# Designing a minibinder against a bacterial nucleotidyltransferase domain

How do you grip a surface that is greasy in the middle and charged around the edges? That is the problem posed by this site on a bacterial polymerase beta nucleotidyltransferase domain-containing protein. A helix presents phenylalanine, leucine and methionine side chains around a pair of glycines, with lysines and acidic residues close by. A binder has to fit that uneven surface without burying polar groups that have no partner.

Target sequence: MILITKELPDEFKDDIIEAIKILNNAGCKEVYIFGSLVRGNYNEFSDIDIAVRGLSKKIFFEIGGKLLMNLKHKFDLVELEEGNSFSEFIEENEVFIRVA

Starting minibinder, 87 residues: SILIAAVLAVLYLEALRLRKDREAMEAISKRPYKNEIKQISDDEVIATLKGVRYRIRRIGEDRYELVSLDGDVPIRRTYEIPSADDQ

Modelled complex:
């Protein structure tokens, strides 16, 4: 399921759609965008910050590589995991838009 | 395939490493290069990432060698990518 909203910048939408396809095929349960694209302080060279739930640790780097080969913009990929201090910090300090 | 999955992981790890080493010097640019992975043999891939070609070869059970084929600074690295069966 792909949920693209007007709130996300048009110039990044093609990459976001491609990322969602890859992540859905990899078995992710939830896909979110956060960071500068959501806060609105982006430019054409900004990273696409992607957060996911339900991506297997076994294939995380493989999926990172697939995104790397297929996206035009730079990106970060973060697994949101209960009990992980980095994940909890991001969830406490960022606004997320669910895109899948 | 297991080879392609490992190659993708190797490329991602190399990209993360390069980001750390030269993030402050990273130029803002758009590059119209097509990224691709071409399997040469059961154990060897040629990958193009952002205009640079890499040869990635399986050299052991979980061990892969990456060599840059383009650029002024040769890169040769070894990566350990555990298979899904090992995790």
């Amino acid at each position: 399921m792909i949920l693209i909203t007007k709130e996300l910048p048009d110039e990044f939408k093609d990459d976001i759609i491609e990322a969602i396809k890859i992540l859905n095929n990899a078995g992710c349960k939830e896909v979110y965008i956060f960071g500068s694209l959501v806060r609105g302080n982006y430019n054409e060279f900004s990273d696409i910050d992607i957060a996911v739930r339900g991506l297997s640790k076994k294939i995380f780097f493989e999926i990172g590589g697939k995104l790397l080969m297929n996206l035009k913009h730079k990106f970060d990929l973060v697994e949101l995991e209960e009990g992980n201090s980095f994940s909890e910090f991001i969830e406490e300090n960022e606004v997320f838009i669910r895109v899948a | 395939s297991i080879l392609i999955a490992a190659v993708l992981a190797v490329l991602y790890l190399e990209a993360l490493r390069l980001r750390k080493d030269r993030e402050a010097m990273e130029a803002i640019s758009k590059r119209p290069y097509k990224n691709e992975i071409k399997q040469i043999s059961d154990d060897e891939v040629i990958a193009t990432l952002k205009g640079v070609r890499y040869r990635i070869r399986r050299i052991g059970e979980d061990r892969y060698e990456l060599v840059s084929l383009d650029g002024d600074v040769p890169i040769r690295r070894t990566y350990e990518i555990p298979s899904a069966d090992d995790q």

Every structure here is a prediction, and every verdict on binding is calculated from those structures, with nothing measured.

In the starting model, the binder's first helix lies against the target's helix from Phe61 to Leu68, while the binder's strands reach target Leu68 and Met69. Each step mutates the best design so far, the incumbent, and is compared with it. All mutations are in the binder.

## Step 1: Y12F

Y12F leaves predicted binding about the same. Binder Tyr12, in the first helix, rests on target Phe61, Gly64, Gly65 and Phe75. Glycines have no side chain, so they leave room for a ring to lie close to the helix backbone. Phe12 keeps these contacts and adds target Phe60, which suggests that the hydroxyl is dispensable. The starting design remains the incumbent.

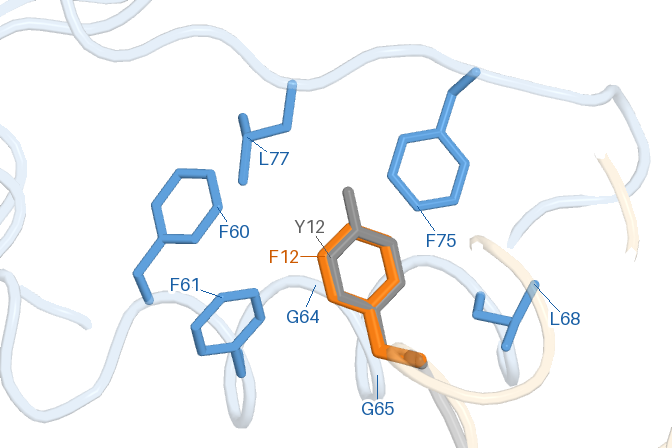
Y12F with target Phe60, Phe61, Gly64, Gly65 and Phe75, showing the old side chain in gray, the new one in orange and the target's residues in blue. The close-ups each come from a single predicted structure, whose polar contacts are dashed; only those that persist from model to model count as bonds in the text.

## Step 2: I28L

The calculation is indifferent to I28L. Neither isomer makes a persistent target contact from this position in the binder's second helix. Binder Lys30 does pick up target Phe45, to no apparent benefit, and Ile28 stays.

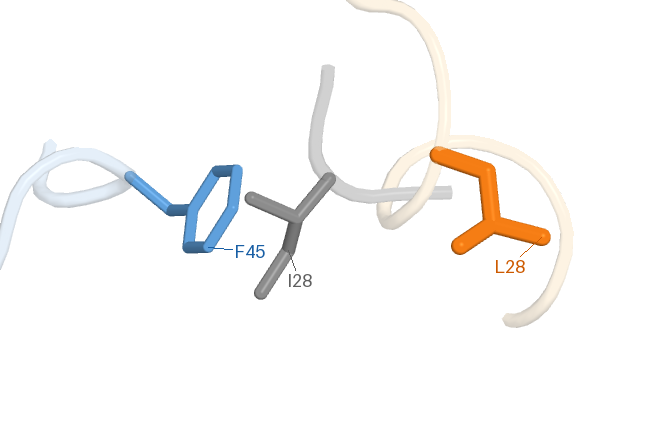
I28L, drawn with target Phe45.

## Step 3: A9I

With A9I, predicted binding is essentially unchanged. Binder Ala9, in the first helix, touches target Phe61, and the larger isoleucine reaches Glu62 as well. There is evidently room for a branched side chain, but extra hydrocarbon beside a glutamate seems to earn little. The mutation is not kept.

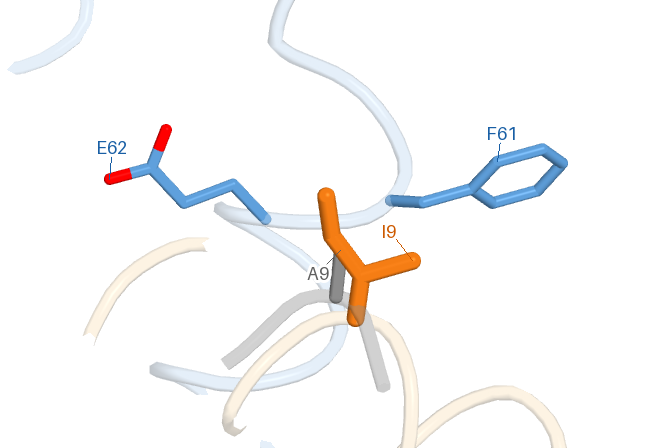
A9I, drawn with target Phe61 and Glu62.

## Step 4: R19H

R19H is predicted neither to strengthen nor to weaken binding. Binder Arg19, late in the first helix, forms salt bridges with target Asp47 and Asp76, whereas the shorter, mostly neutral histidine has no lasting contact. Exposed ion pairs compete with water, which may explain why losing these costs so little. The incumbent keeps Arg19.

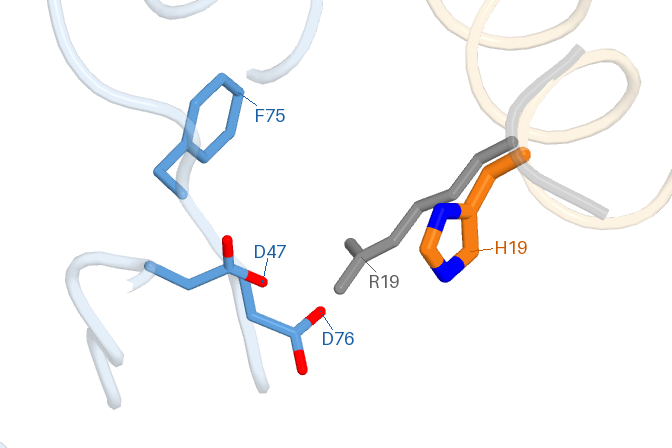
R19H, drawn with target Asp47, Phe75 and Asp76.

## Step 5: A9T, K20R and K50R

Together, A9T, K20R and K50R are predicted to strengthen binding. Binder Thr9 preserves the contact with target Phe61 and adds a hydrogen bond to the backbone of Glu62, which neither alanine nor isoleucine can offer from its side chain. Position 20, in the first helix, stays clear of the target. In a binder loop, Lys50 only grazes target Lys74, and Arg50 brushes Lys72, His73 and Lys74.

The hydrogen bond is a tempting explanation, but no variant isolates it. All three mutations go into the new incumbent.

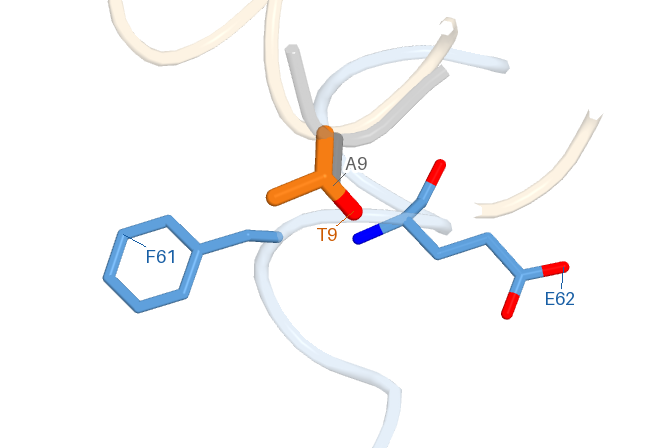
A9T, drawn with target Phe61 and Glu62.

## Step 6: L16A

Predicted binding is weaker with L16A. In the incumbent, Leu16 sits one helical turn beyond Tyr12 and leans against target Phe61. Alanine is too short to reach, so the likely cost is lost hydrophobic cover over that ring. A new contact between binder Leu11 and target Met69 does not make up for it, and Leu16 stays.

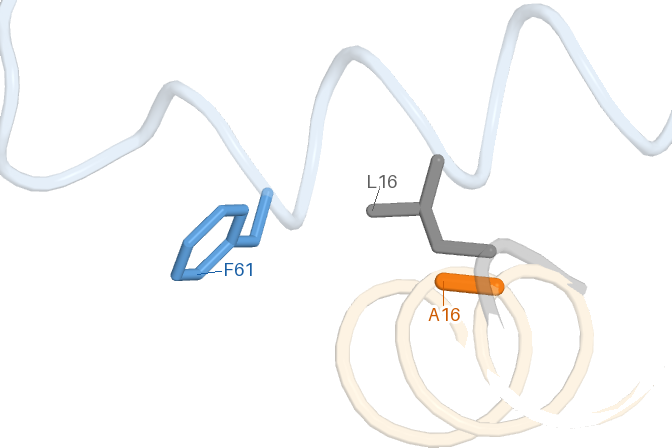
L16A, drawn with target Phe61.

## Step 7: Y12N, K30M and N35V

The combination of Y12N, K30M and N35V is strongly disfavored by the calculation. The variant cannot be placed reliably on the target, so only the old contacts can be read. Binder Tyr12 covered the target's glycines and flanking phenylalanines, a poor setting for a small polar amide. Binder Asn35, in the first strand, touched target Met69 and hydrogen bonded to its backbone, a bond valine's side chain cannot make. Loop residue Lys30 had no regular partner.

Either Y12N or N35V could plausibly do the damage, but their effects cannot be separated. The incumbent stands.

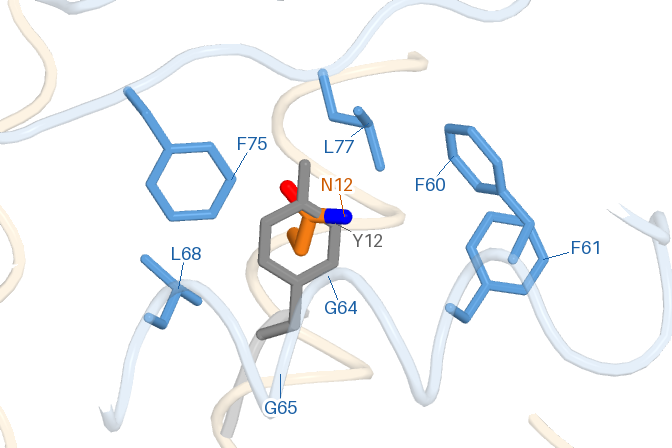
Y12N, drawn with target Phe60, Phe61, Gly64, Gly65, Leu68 and Phe75.

## Step 8: L11K, E26I and T48A

A variant carrying L11K, E26I and T48A is expected to be a much weaker binder, and its position on the target is uncertain. In the incumbent, first-helix Leu11 lightly touches target Leu68 and Met69, second-strand Thr48 just reaches Met69, and second-helix Glu26 is out of contact. A lysine charge beside those hydrophobic residues could be costly, or the mutations could disturb the binder's fold. Such faint contacts cannot settle it, and all three are dropped.

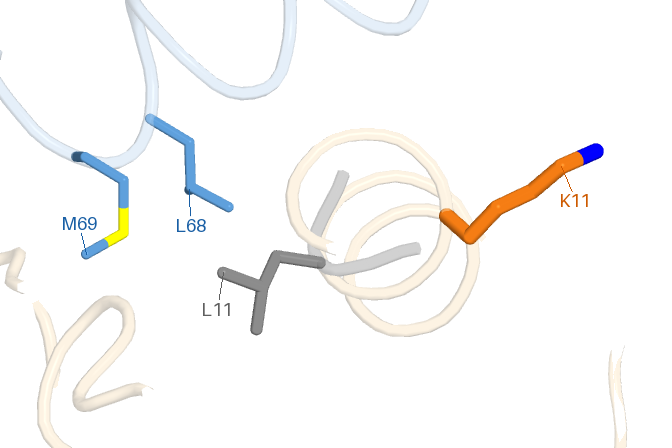
L11K, with the variant laid onto the earlier design's pose beside target Leu68 and Met69.

## Step 9: E36W

E36W alone is predicted to weaken binding sharply, leaving no trustworthy model of the complex. Binder Glu36 makes only glancing contact with target Met69, too little to explain the result. It does lie in the first strand between Asn35 and Ile37, which both contact Met69, so a bulky indole might disrupt how that strand sits. Glu36 is retained.

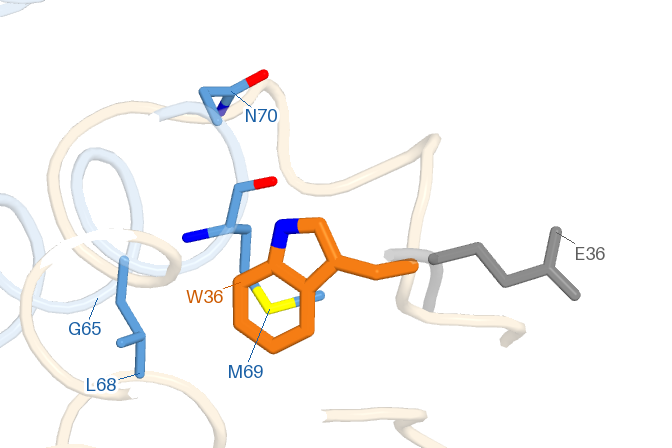
E36W, with the variant laid onto the earlier design's pose beside target Gly65, Leu68, Met69 and Asn70.

## Step 10: V10I

V10I is predicted to strengthen binding greatly. Neither valine nor isoleucine at this first-helix position holds a contact with the target, so the effect appears indirect. Binder Leu11 now settles against target Met69, and binder loop residue Tyr33 meets target Lys72 and His73. Binder Asn35, meanwhile, loses its hydrogen bond to the Met69 backbone.

Perhaps the extra carbon adjusts the binder's internal packing, and with it the way helix and loop are presented. This variant becomes the incumbent.

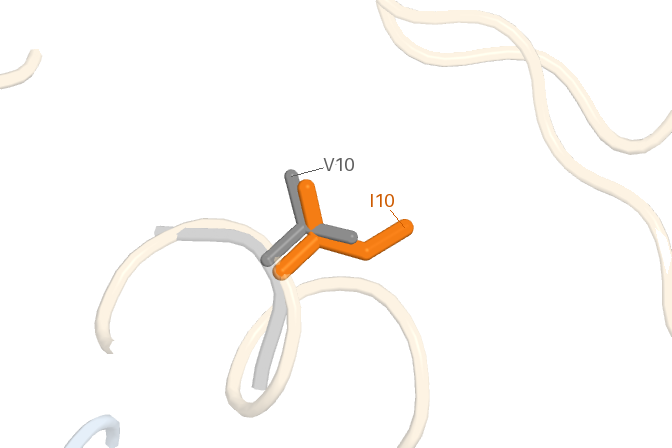
V10I, with no target residue close enough to be drawn.

## Step 11: T9K, E14D and R31Y

Predicted binding is far weaker with T9K, E14D and R31Y. Binder Thr9 touches target Phe61, and Lys9 touches both Phe61 and Glu62, without forming a salt bridge. Positions 14, in the first helix, and 31, in a loop, are out of contact before and after.

Elsewhere, the Leu11 and Tyr33 contacts gained in step 10 disappear, while binder Asn35 and Arg50 hydrogen bond to the backbones of target Met69 and Leu71, respectively. Aspartate is a poorer helix former than glutamate and may contribute to the shift, but no single mutation can be blamed. None is carried forward.

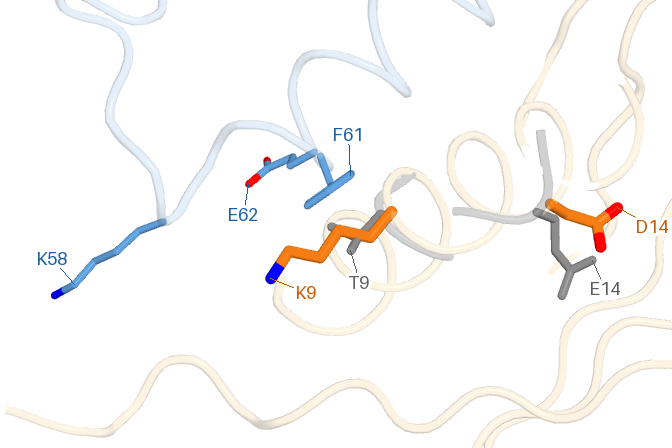
T9K and E14D, drawn with target Lys58, Phe61 and Glu62.

## Step 12: N35L

The calculation strongly disfavors N35L. In the incumbent, binder Asn35 lies against target Leu68 and Met69 and hydrogen bonds to the Leu68 backbone. Leu35 touches the same residues, but can bond to Leu68 only through its own backbone.

The neighbors rearrange too. Target Met69 trades binder Leu11 for Leu8 and Lys34, binder Tyr33 gains target Leu68 and loses Lys72, and binder Arg50 moves away from target Lys74. My reading is that the amide helps position the strand by satisfying a backbone group near the end of the target's helix, which leucine's side chain cannot do. Asn35 stays.

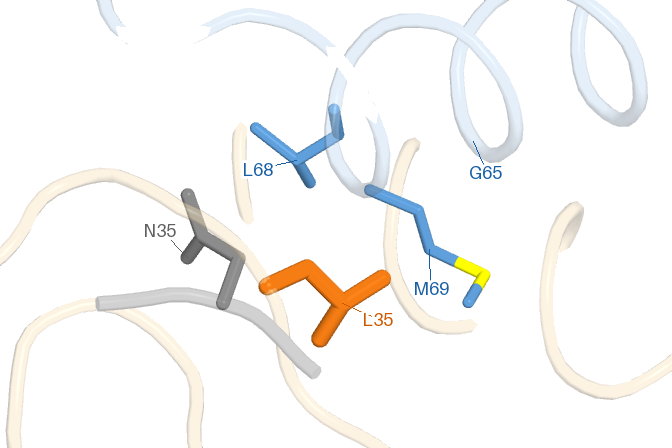
N35L, drawn with target Gly65, Leu68 and Met69.

## Step 13: R19Y

R19Y makes no appreciable difference to predicted binding. The salt bridges from binder Arg19 to target Asp47 and Asp76 give way to a tyrosine that merely skims target Leu68 and Lys74. As with histidine in step 4, the charge pairing appears optional. The incumbent is unchanged.

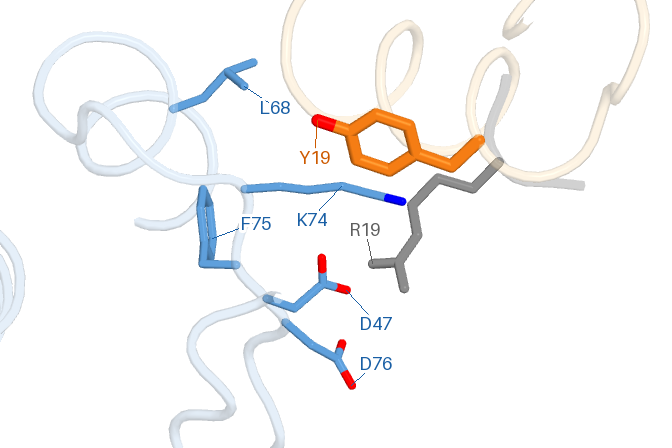
R19Y, drawn with target Asp47, Leu68, Lys74, Phe75 and Asp76.

## Step 14: R50W

The R50W variant is expected to bind about as well as the incumbent. Binder Arg50 sits near the like charge of target Lys74. Tryptophan removes that pairing and rests against target Leu68 and Lys74, and binder Gln87 gains a backbone hydrogen bond to target Lys58. However, binder Tyr33 loses its hold on target Lys72, His73 and Lys74. The gains and losses may cancel, and Arg50 stays.

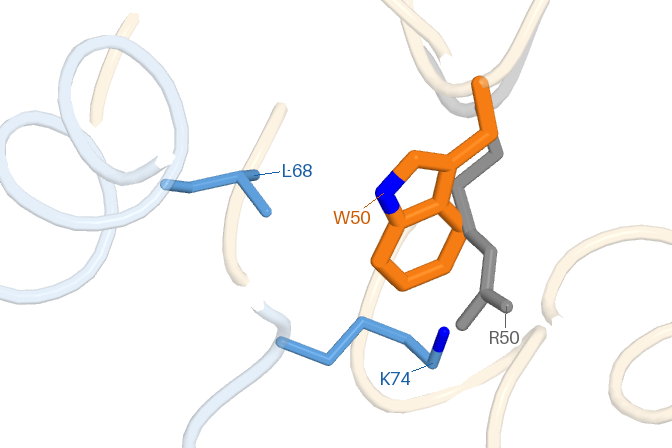
R50W, drawn with target Leu68 and Lys74.

## Step 15: R22P

R22P is favored by the calculation. Neither residue has a sustained target contact and no contacts change elsewhere, so the interface offers no explanation. Position 22 lies at the start of the binder's second helix, where proline often fits well and may stiffen the backbone. Pro22 joins the incumbent.

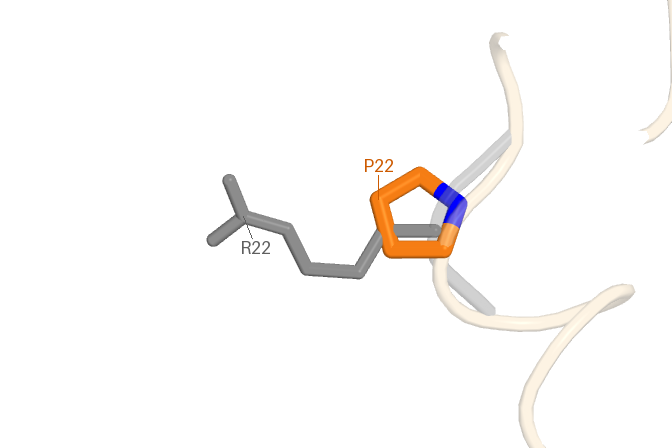
R22P, with no target residue near enough to be shown.

## Step 16: T9N, Y12W and L49F

Combining T9N, Y12W and L49F is predicted to weaken binding severely, and no dependable binding arrangement emerges. All three replace interface residues: binder Thr9 touches target Phe61, Tyr12 lies over Gly64 and Gly65 between Phe61 and Phe75, and second-strand Leu49 meets Leu68. The larger rings may overcrowd a close fit, and asparagine is less suited to a helix, but the individual effects are unknown. The incumbent holds.

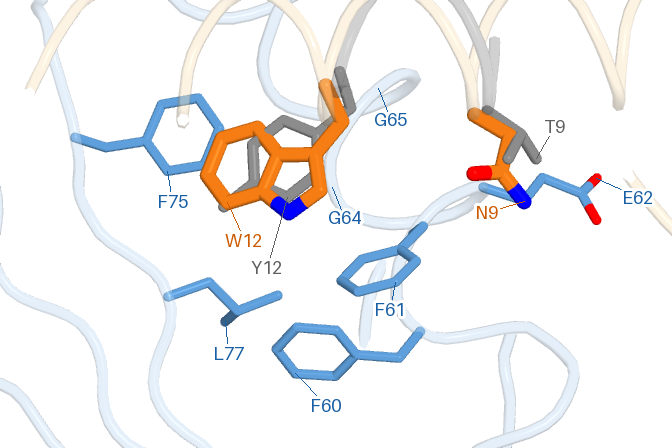
Y12W and T9N, drawn with target Phe60, Phe61, Glu62, Gly64, Gly65 and Phe75.

## The resulting design

The best design is the incumbent from step 15, carrying A9T, V10I, K20R, R22P and K50R. Its interface is modelled with confidence, and its predicted binding is far stronger than that of the starting design.

Final sequence: SILIAAVLTILYLEALRLRRDPEAMEAISKRPYKNEIKQISDDEVIATLRGVRYRIRRIGEDRYELVSLDGDVPIRRTYEIPSADDQ

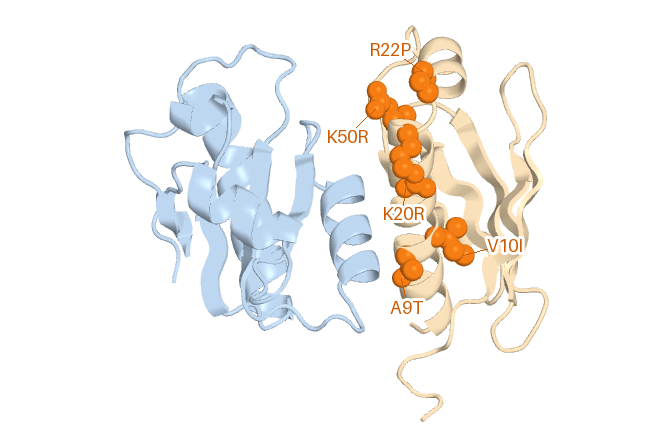
The whole final complex, with the target in pale blue, the binder in pale orange and the side chains that differ from the start as orange spheres.

## What this target wants from a binder

The predictions favor a helix that covers the target's hydrophobic patch closely. At binder position 12, tyrosine or phenylalanine suits the space over target Gly64 and Gly65, between Phe61 and Phe75. Binder Thr9, Leu13 and Leu16 surround Phe61. Position 16 prefers leucine's reach to alanine, while position 9 accepts alanine, isoleucine or threonine. Binder Ala5 and Leu8 extend the contact to target Glu62, with Leu8 also reaching Gly65 and Lys66.

Around target Leu68 and Met69, the favored design uses hydrophobic Leu11, Ile37 and Leu49 together with a polar Asn35 that bonds to the target's backbone. Binder Tyr33 covers the target loop from Lys72 to Lys74. The charges at binder positions 19 and 50 appear negotiable, whereas Ile10 and Pro22 improve predicted binding without contacting the target.

The calculations argue against shortening Leu16, replacing Asn35 with leucine and putting tryptophan at position 36. Asparagine or tryptophan at 12, lysine at 9 or 11 and phenylalanine at 49 also deserve caution, although each is disfavored only in combination with other mutations.